Client: The target is a response regulator from Bacteroidota: MLNSGPIILIEDDTDDQELIGKAIREVGMSNEIIYLDNGADALQFLVTTTVQPFIILCDMNMPKMNGIELKMRIDENKELRKKSIPFVFFSTTANKMTVNLAYTKMTVQGFFEKSDQYKELVRTLKIIFDYWRESIHPNS

The starting minibinder is: SEYEKALRENKAHLKKVLDFTVRKGMLSRKKAKEFLEEGKKIKDPGEVLVLISEVFKYLARENQ

Backbone model:
Amino acid sequence: MLNSGPIILIEDDTDDQELIGKAIREVGMSNEIIYLDNGADALQFLVTTTVQPFIILCDMNMPKMNGIELKMRIDENKELRKKSIPFVFFSTTANKMTVNLAYTKMTVQGFFEKSDQYKELVRTLKIIFDYWRESIHPNS
Amino acid sequence: SEYEKALRENKAHLKKVLDFTVRKGMLSRKKAKEFLEEGKKIKDPGEVLVLISEVFKYLARENQ
Repeated sequence: MLNSGPIILIEDDTDDQELIGKAIREVGMSNEIIYLDNGADALQFLVTTTVQPFIILCDMNMPKMNGIELKMRIDENKELRKKSIPFVFFSTTANKMTVNLAYTKMTVQGFFEKSDQYKELVRTLKIIFDYWRESIHPNS
Repeated sequence: SEYEKALRENKAHLKKVLDFTVRKGMLSRKKAKEFLEEGKKIKDPGEVLVLISEVFKYLARENQ
């Protein structure tokens, strides 16, 4: 299956890692989930990995290297840009500061708010994963 | 410019998301047209991403 690469989940809060990981499994995704708790380790993993990730889910607000900084580092890396890995941000709130991505030259593939409602989280992830599964295979 | 390129790419992404959701029966053609028209008015690449997020949020709250 061409969309079998790992799902990269970048989140510093272990409770949120567990919650999102559970929701990914409830969607029915069998992909490996790689849990990283900071942007620096995530960047190092992405640079050294020999596999093609299916998608990156990244918390916008992390200590040390936040999600925006991570995305900028990915875009600066010629080899990572060639991989064209879908990059989706998530956040606890979608306030004006987090949505002012217009001042950056980023081309992100999505942004969603973490919901306190677990069922909404599962539905959101299902739509995101279904979309990217088809976008990697147009006309399939 | 990079700004204008990002704006165009994000709007193209919005349209692809909307076309997908209509094809799958998740979103009506009427509602998709409303989102698309809202997107046409946007001048900031980041605001387009916010609109895409609102599409997902809208769909997550609707019954299947």

Consultant: All structures and effects on binding described here are computed predictions, not laboratory measurements.

Client: Do the binder substitutions Lys16Arg, Phe20Tyr and Ala60Leu improve the fit? Lys16 grazes target Tyr131, Phe20 rests on target Asp130, Tyr131 and Glu134, and Ala60's backbone hydrogen-bonds to target Arg123.

Consultant: No, predicted binding worsens. No reliable complex emerges, so contacts cannot explain why.

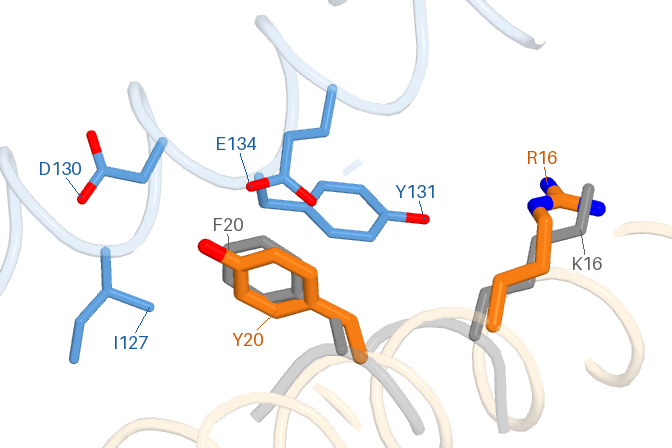
Phe20Tyr and Lys16Arg (old side chains gray, new orange) beside target Ile127, Asp130, Tyr131 and Glu134 (blue). In every panel, a dashed line is a polar contact in that particular model; the description keeps to bonds found in a majority of the models.

Client: Binder Glu2 touches target Lys105, Gly46 skims target Val99, Leu101 and Ala102, and Lys57 salt-bridges target Glu113. True or false: Glu2Ser, Gly46Leu and Lys57Glu would impair recognition?

Consultant: True, modelled recognition suffers. Ser2 loses contact, Leu46 meets target Asn100 and Tyr103, and Glu57 pairs with target Lys96. Binder His13 loses its hydrogen bond to target Gln109, suggesting a shifted fit.

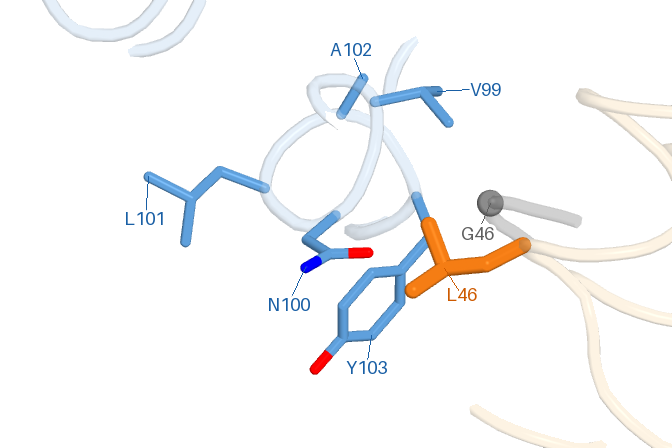
Gly46Leu beside target Val99 through Tyr103.

Client: How do Glu9Ala, His13Ser and Ser53Glu alter the interaction? Glu9 brushes target Thr107, His13 hydrogen-bonds to target Gln109 and Tyr131, and Ser53 to target Phe111's backbone.

Consultant: The predicted interaction is diminished. The binder's placement becomes uncertain, leaving the cause open.

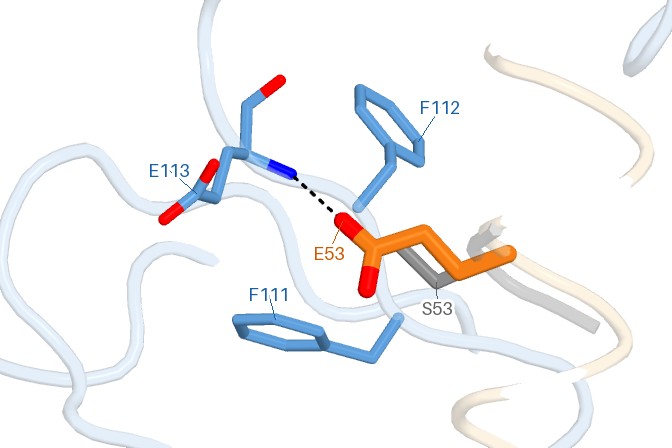
Ser53Glu beside target Phe111, Phe112 and Glu113.

Client: After Lys16Asn and Phe56Tyr, how well does it bind? Lys16 grazes target Tyr131, and Phe56 lies against target Ile127 and Ile128.

Consultant: Far better, by prediction, making this the best design so far. Asn16 settles against target Tyr131, and Tyr56 adds target Thr124. Binder Ala6 and Ser53 gain target Met106 and Phe112, respectively. Binder helices 1 and 3 may both sit more snugly.

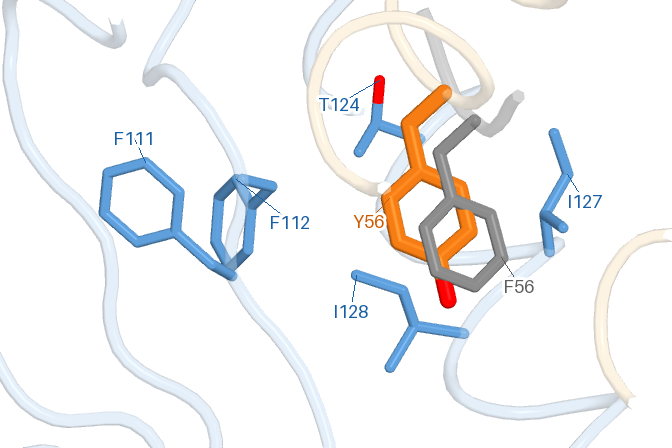
Phe56Tyr among target Phe111, Phe112, Thr124, Ile127 and Ile128.

Client: On that design, do Phe20His, Leu49Asp and Tyr56Phe improve complementarity? Phe20 covers target Asp130, Tyr131 and Glu134; Leu49, target Val108 and Phe111; Tyr56, target Thr124, Ile127 and Ile128.

Consultant: No, computed binding worsens sharply, with no dependable placement. Putting Asp49's charge against a hydrophobic patch plausibly contributes.

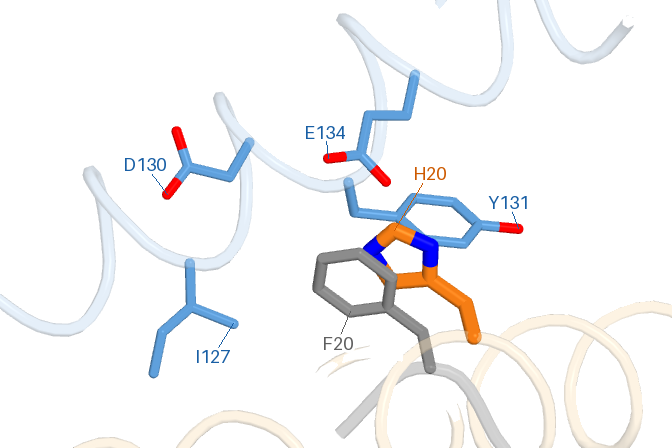
Phe20His beside target Ile127, Asp130, Tyr131 and Glu134.

Client: Binder His13 contacts target Gln109, Tyr131 and Trp132, while loop residue Met26 and Tyr56 share target Ile127. True or false: His13Asn, Met26Leu and Tyr56Phe would impair recognition?

Consultant: True, predicted recognition falls greatly. Asn13 hydrogen-bonds to target Val108's backbone, Leu26 hardly reaches target Ile127, and Phe56 keeps tyrosine's neighbours. Losing His13's ring and Tyr56's hydroxyl may both matter.

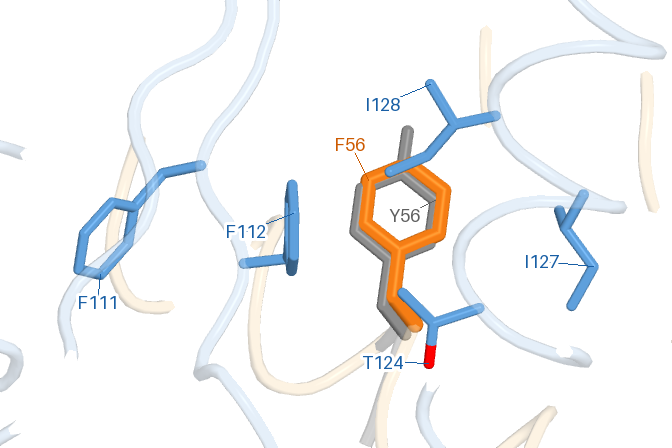
Tyr56Phe beside target Thr124, Ile127 and Ile128.

Client: What do Thr21Arg and Lys24Tyr do to the interaction? Thr21 skims target Ile127, and Lys24 salt-bridges target Glu134.

Consultant: The modelled interaction is much diminished. There is no trustworthy structure to inspect, though tyrosine cannot replace lysine's charge.

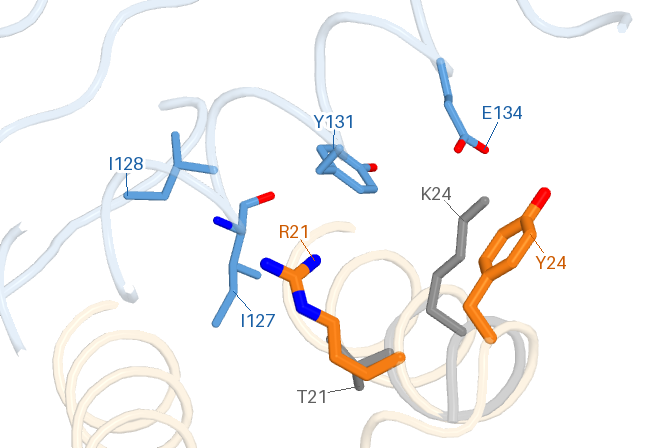
Lys24Tyr and Thr21Arg, overlaid on the earlier design's pose, near target Ile127, Ile128, Tyr131 and Glu134.

Client: How well does it bind after Glu2Asp, Arg23Gly and Lys24Leu? Glu2 brushes target Lys105, while Arg23 and Lys24 both pair with target Glu134.

Consultant: It is expected to bind far less well. Asp2 rests against target Lys105, but both salt bridges vanish, probably the main cost. Glycine may also loosen the helix.

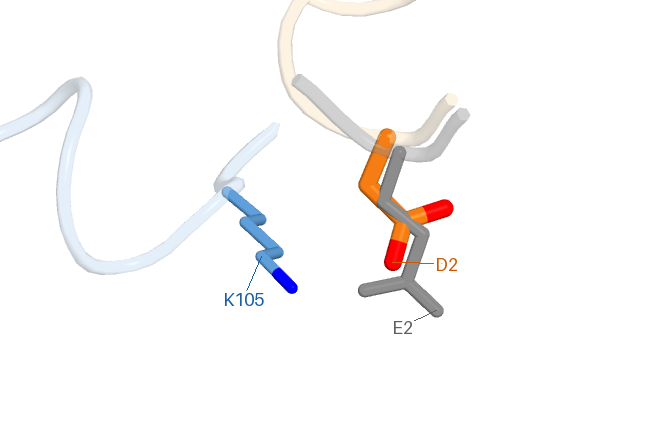
Glu2Asp beside target Lys105.

Client: Do Met26Leu and Lys30Glu improve the fit? Met26 leans on target Ile127; Lys30, in helix 2, has no lasting target contact.

Consultant: No, predicted binding is essentially unchanged, so neither is kept. Leu26 only grazes target Ile127, Glu30 stays uninvolved, and binder Glu47 gains a hydrogen bond to target Asn100. Both substituted positions seem peripheral.

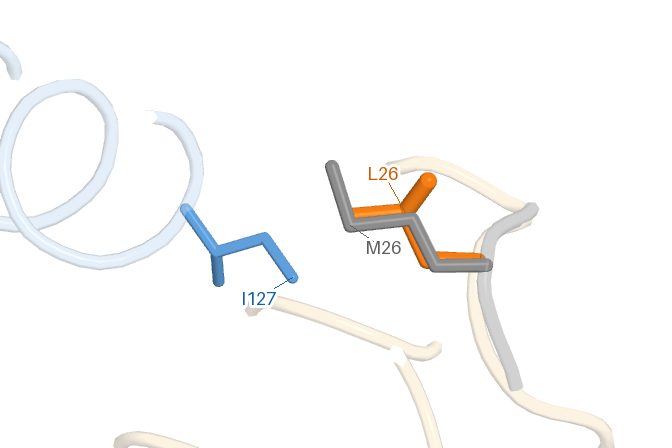
Met26Leu beside target Ile127.

Client: Binder Phe20 covers target Asp130, Tyr131 and Glu134, Leu49 touches target Val108 and Phe111, and Arg61 salt-bridges target Glu120. True or false: Phe20His, Leu49Ala and Arg61Met would impair recognition?

Consultant: True, computed recognition drops steeply. His20 loses target Asp130, Ala49 loses target Phe111, and Met61 cannot form the bridge. Binder Ser53, Tyr56 and Ala60 also shed contacts, suggesting that helix 3 sits more loosely.

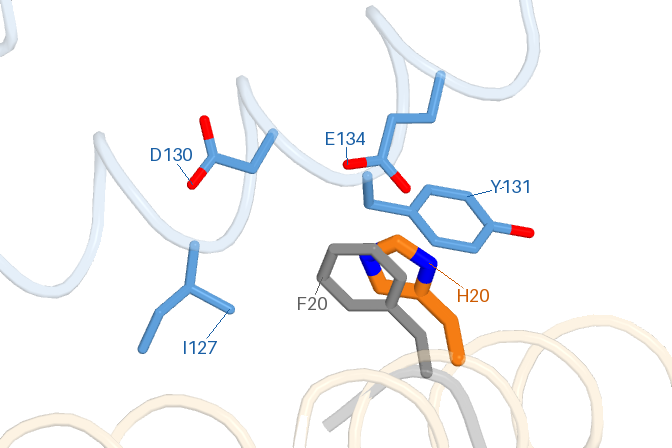
Phe20His near target Asp130, Tyr131 and Glu134.

Client: How do Glu2Arg, Val17Asn and Lys24Arg alter the interaction? Glu2 skims target Lys105, Val17 presses on target Tyr131, and Lys24 pairs with target Glu134.

Consultant: The predicted interaction is greatly diminished. Arg2 and Asn17 keep those neighbours and Arg24 adds target Asp130, but binder His13 loses its bond to target Gln109 and its contact with target Tyr131. Polar Asn17 may unsettle that patch.

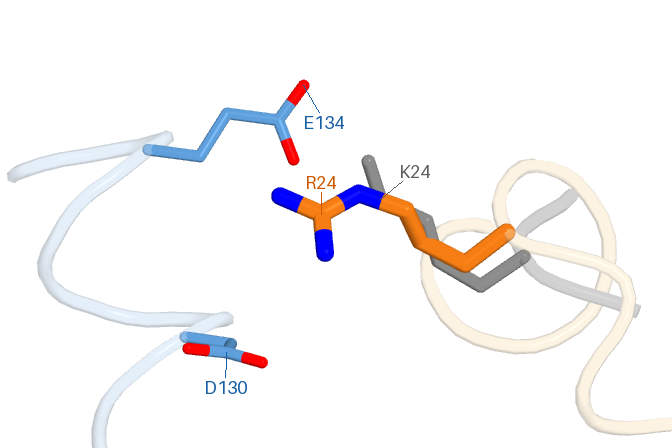
Lys24Arg beside target Asp130 and Glu134.

Client: After Tyr3Glu, His13Phe and Met26Leu, how well does it bind? Tyr3 touches target Lys105, His13 hydrogen-bonds to target Gln109's backbone beside Tyr131 and Trp132, and Met26 contacts target Ile127.

Consultant: Better, according to the prediction, and this becomes the best design so far. Glu3 meets target Thr104, and Leu26 just brushes target Ile127. Phe13 gives up the hydrogen bond but keeps its neighbours and adds target Gly110. Its larger, nonpolar ring may fill the site better, though this step does not isolate it.

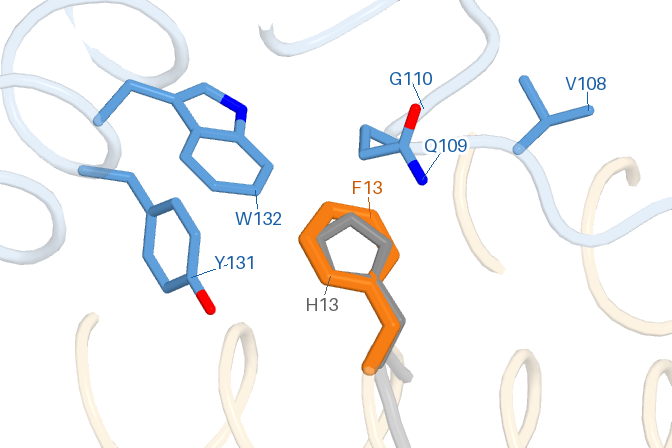
His13Phe among target Val108, Gln109, Gly110, Tyr131 and Trp132.

Client: From there, do Glu3Phe and Tyr56Phe improve complementarity? Glu3 touches target Thr104; Tyr56 covers target Thr124, Ile127 and Ile128.

Consultant: No, modelled binding worsens. Phe3 finds no stable partner, while Phe56 retains its contacts and adds target Phe112. Losing either Glu3's contact or Tyr56's hydroxyl could be responsible.

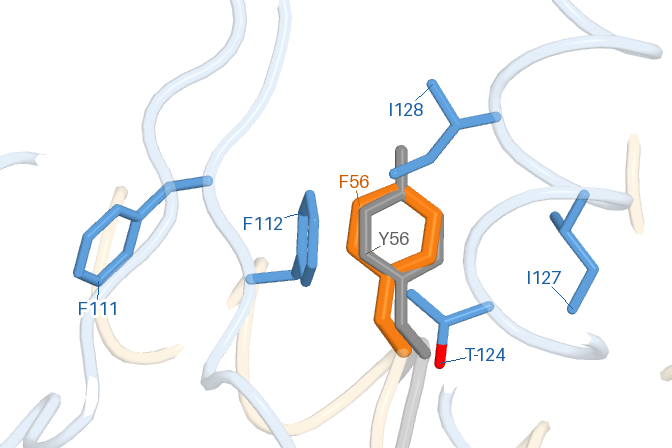
Tyr56Phe near target Phe112, Thr124, Ile127 and Ile128.

Client: Binder Pro45 rests on target Thr104, Lys57 pairs with target Glu113, and Arg61 now grazes target Glu120. True or false: Pro45Met, Lys57Tyr and Arg61Lys would impair recognition?

Consultant: False; predicted recognition holds about steady, and none is kept. Met45 still meets target Thr104, while Tyr57 and Lys61 skim target Glu120. New packing against target Phe111 and Phe112 may offset the lost bridge.

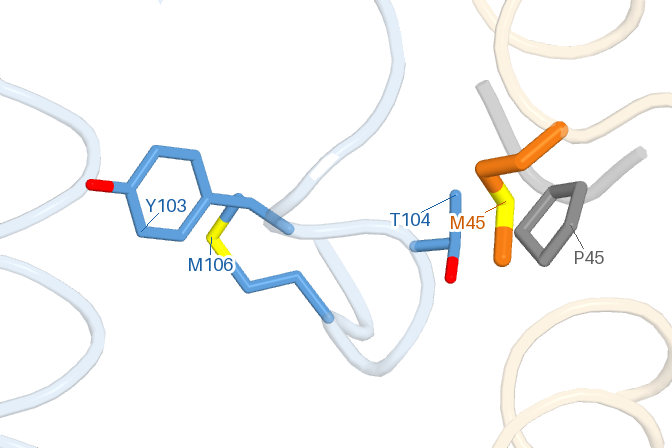
Pro45Met beside target Tyr103, Thr104 and Met106.

Client: How do Asn10His, Val17Pro and Lys24Arg change the interaction? Asn10 hydrogen-bonds to the target backbone at Met106 and Val108, Val17 touches target Tyr131, and Lys24 salt-bridges target Glu134.

Consultant: The computed interaction is much weaker. His10 lies against target Thr107 without either hydrogen bond, a likely cost. Pro17 and Arg24 keep their partners, but proline probably distorts helix 1.

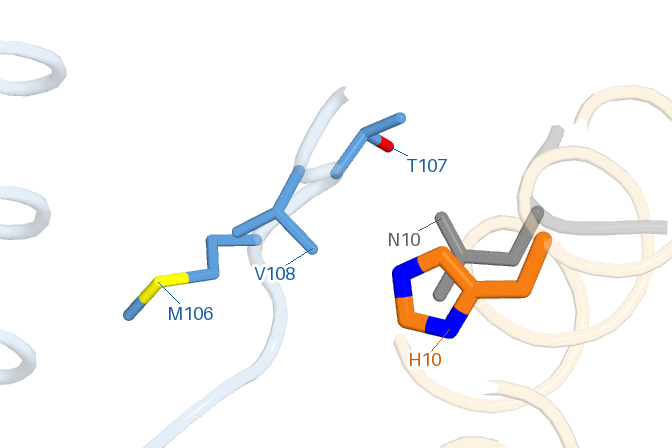
Asn10His beside target Met106, Thr107 and Val108.

Client: How well does it bind after Ala6Lys and Leu59Arg? Ala6 sits against target Lys105 and Met106, and Leu59 against target Ile127.

Consultant: Far less well, by prediction. Lys6 retains only target Met106, and Arg59 trades hydrophobic contact for a place near target Arg123. Repulsion between positive charges may hurt at both sites.

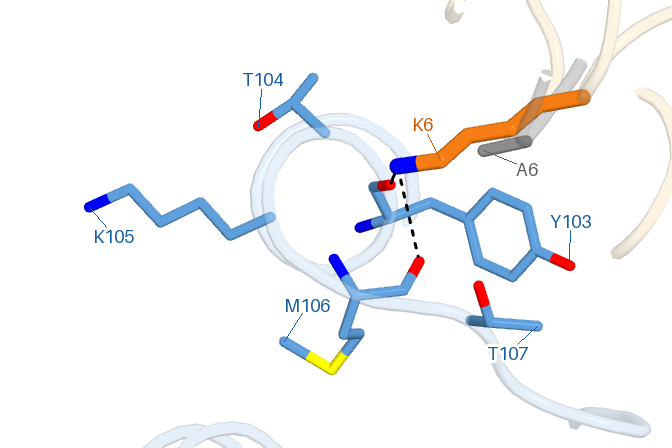
Ala6Lys beside target Tyr103 through Thr107.

Client: Which design is best overall?

Consultant: The one carrying Tyr3Glu, His13Phe, Lys16Asn, Met26Leu and Phe56Tyr. Its interface is confidently modelled, and its predicted binding is far better than the starting design's: SEEEKALRENKAFLKNVLDFTVRKGLLSRKKAKEFLEEGKKIKDPGEVLVLISEVYKYLARENQ

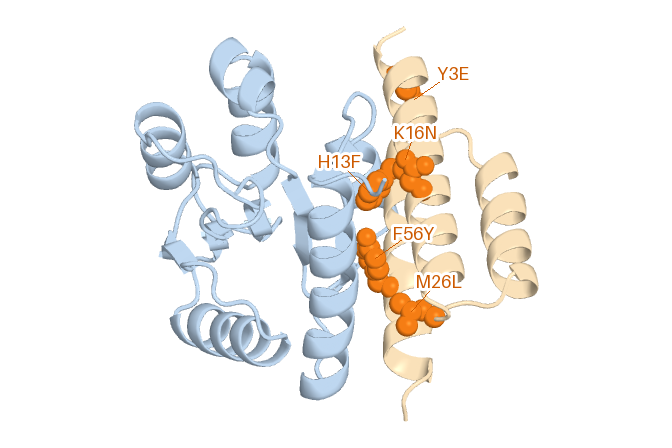
The final complex, with the target pale blue, the binder pale orange and substituted side chains as orange spheres.

Client: What does this target want from a binder?

Consultant: Since substitutions come in groups, individual roles are inferred. In binder helix 1, the predictions favor nonpolar Phe13, Val17 and Phe20, plus neutral Asn16, around target Tyr131. They also favor Asn10 bonding to the target backbone, and positive charges at 23 and 24 facing target Glu134. In helix 3, they favor hydrophobic Leu49 against target Val108, small Ser53 against target Phe111, and Tyr56 and Leu59 over target Ile127.

Binder positions 26, 30 and 45 appear tolerant. The predictions argue against acids at 49 or 53, positive charges at 6 or 59, small polar residues at 13, asparagine or proline at 17, and removing Tyr56's hydroxyl.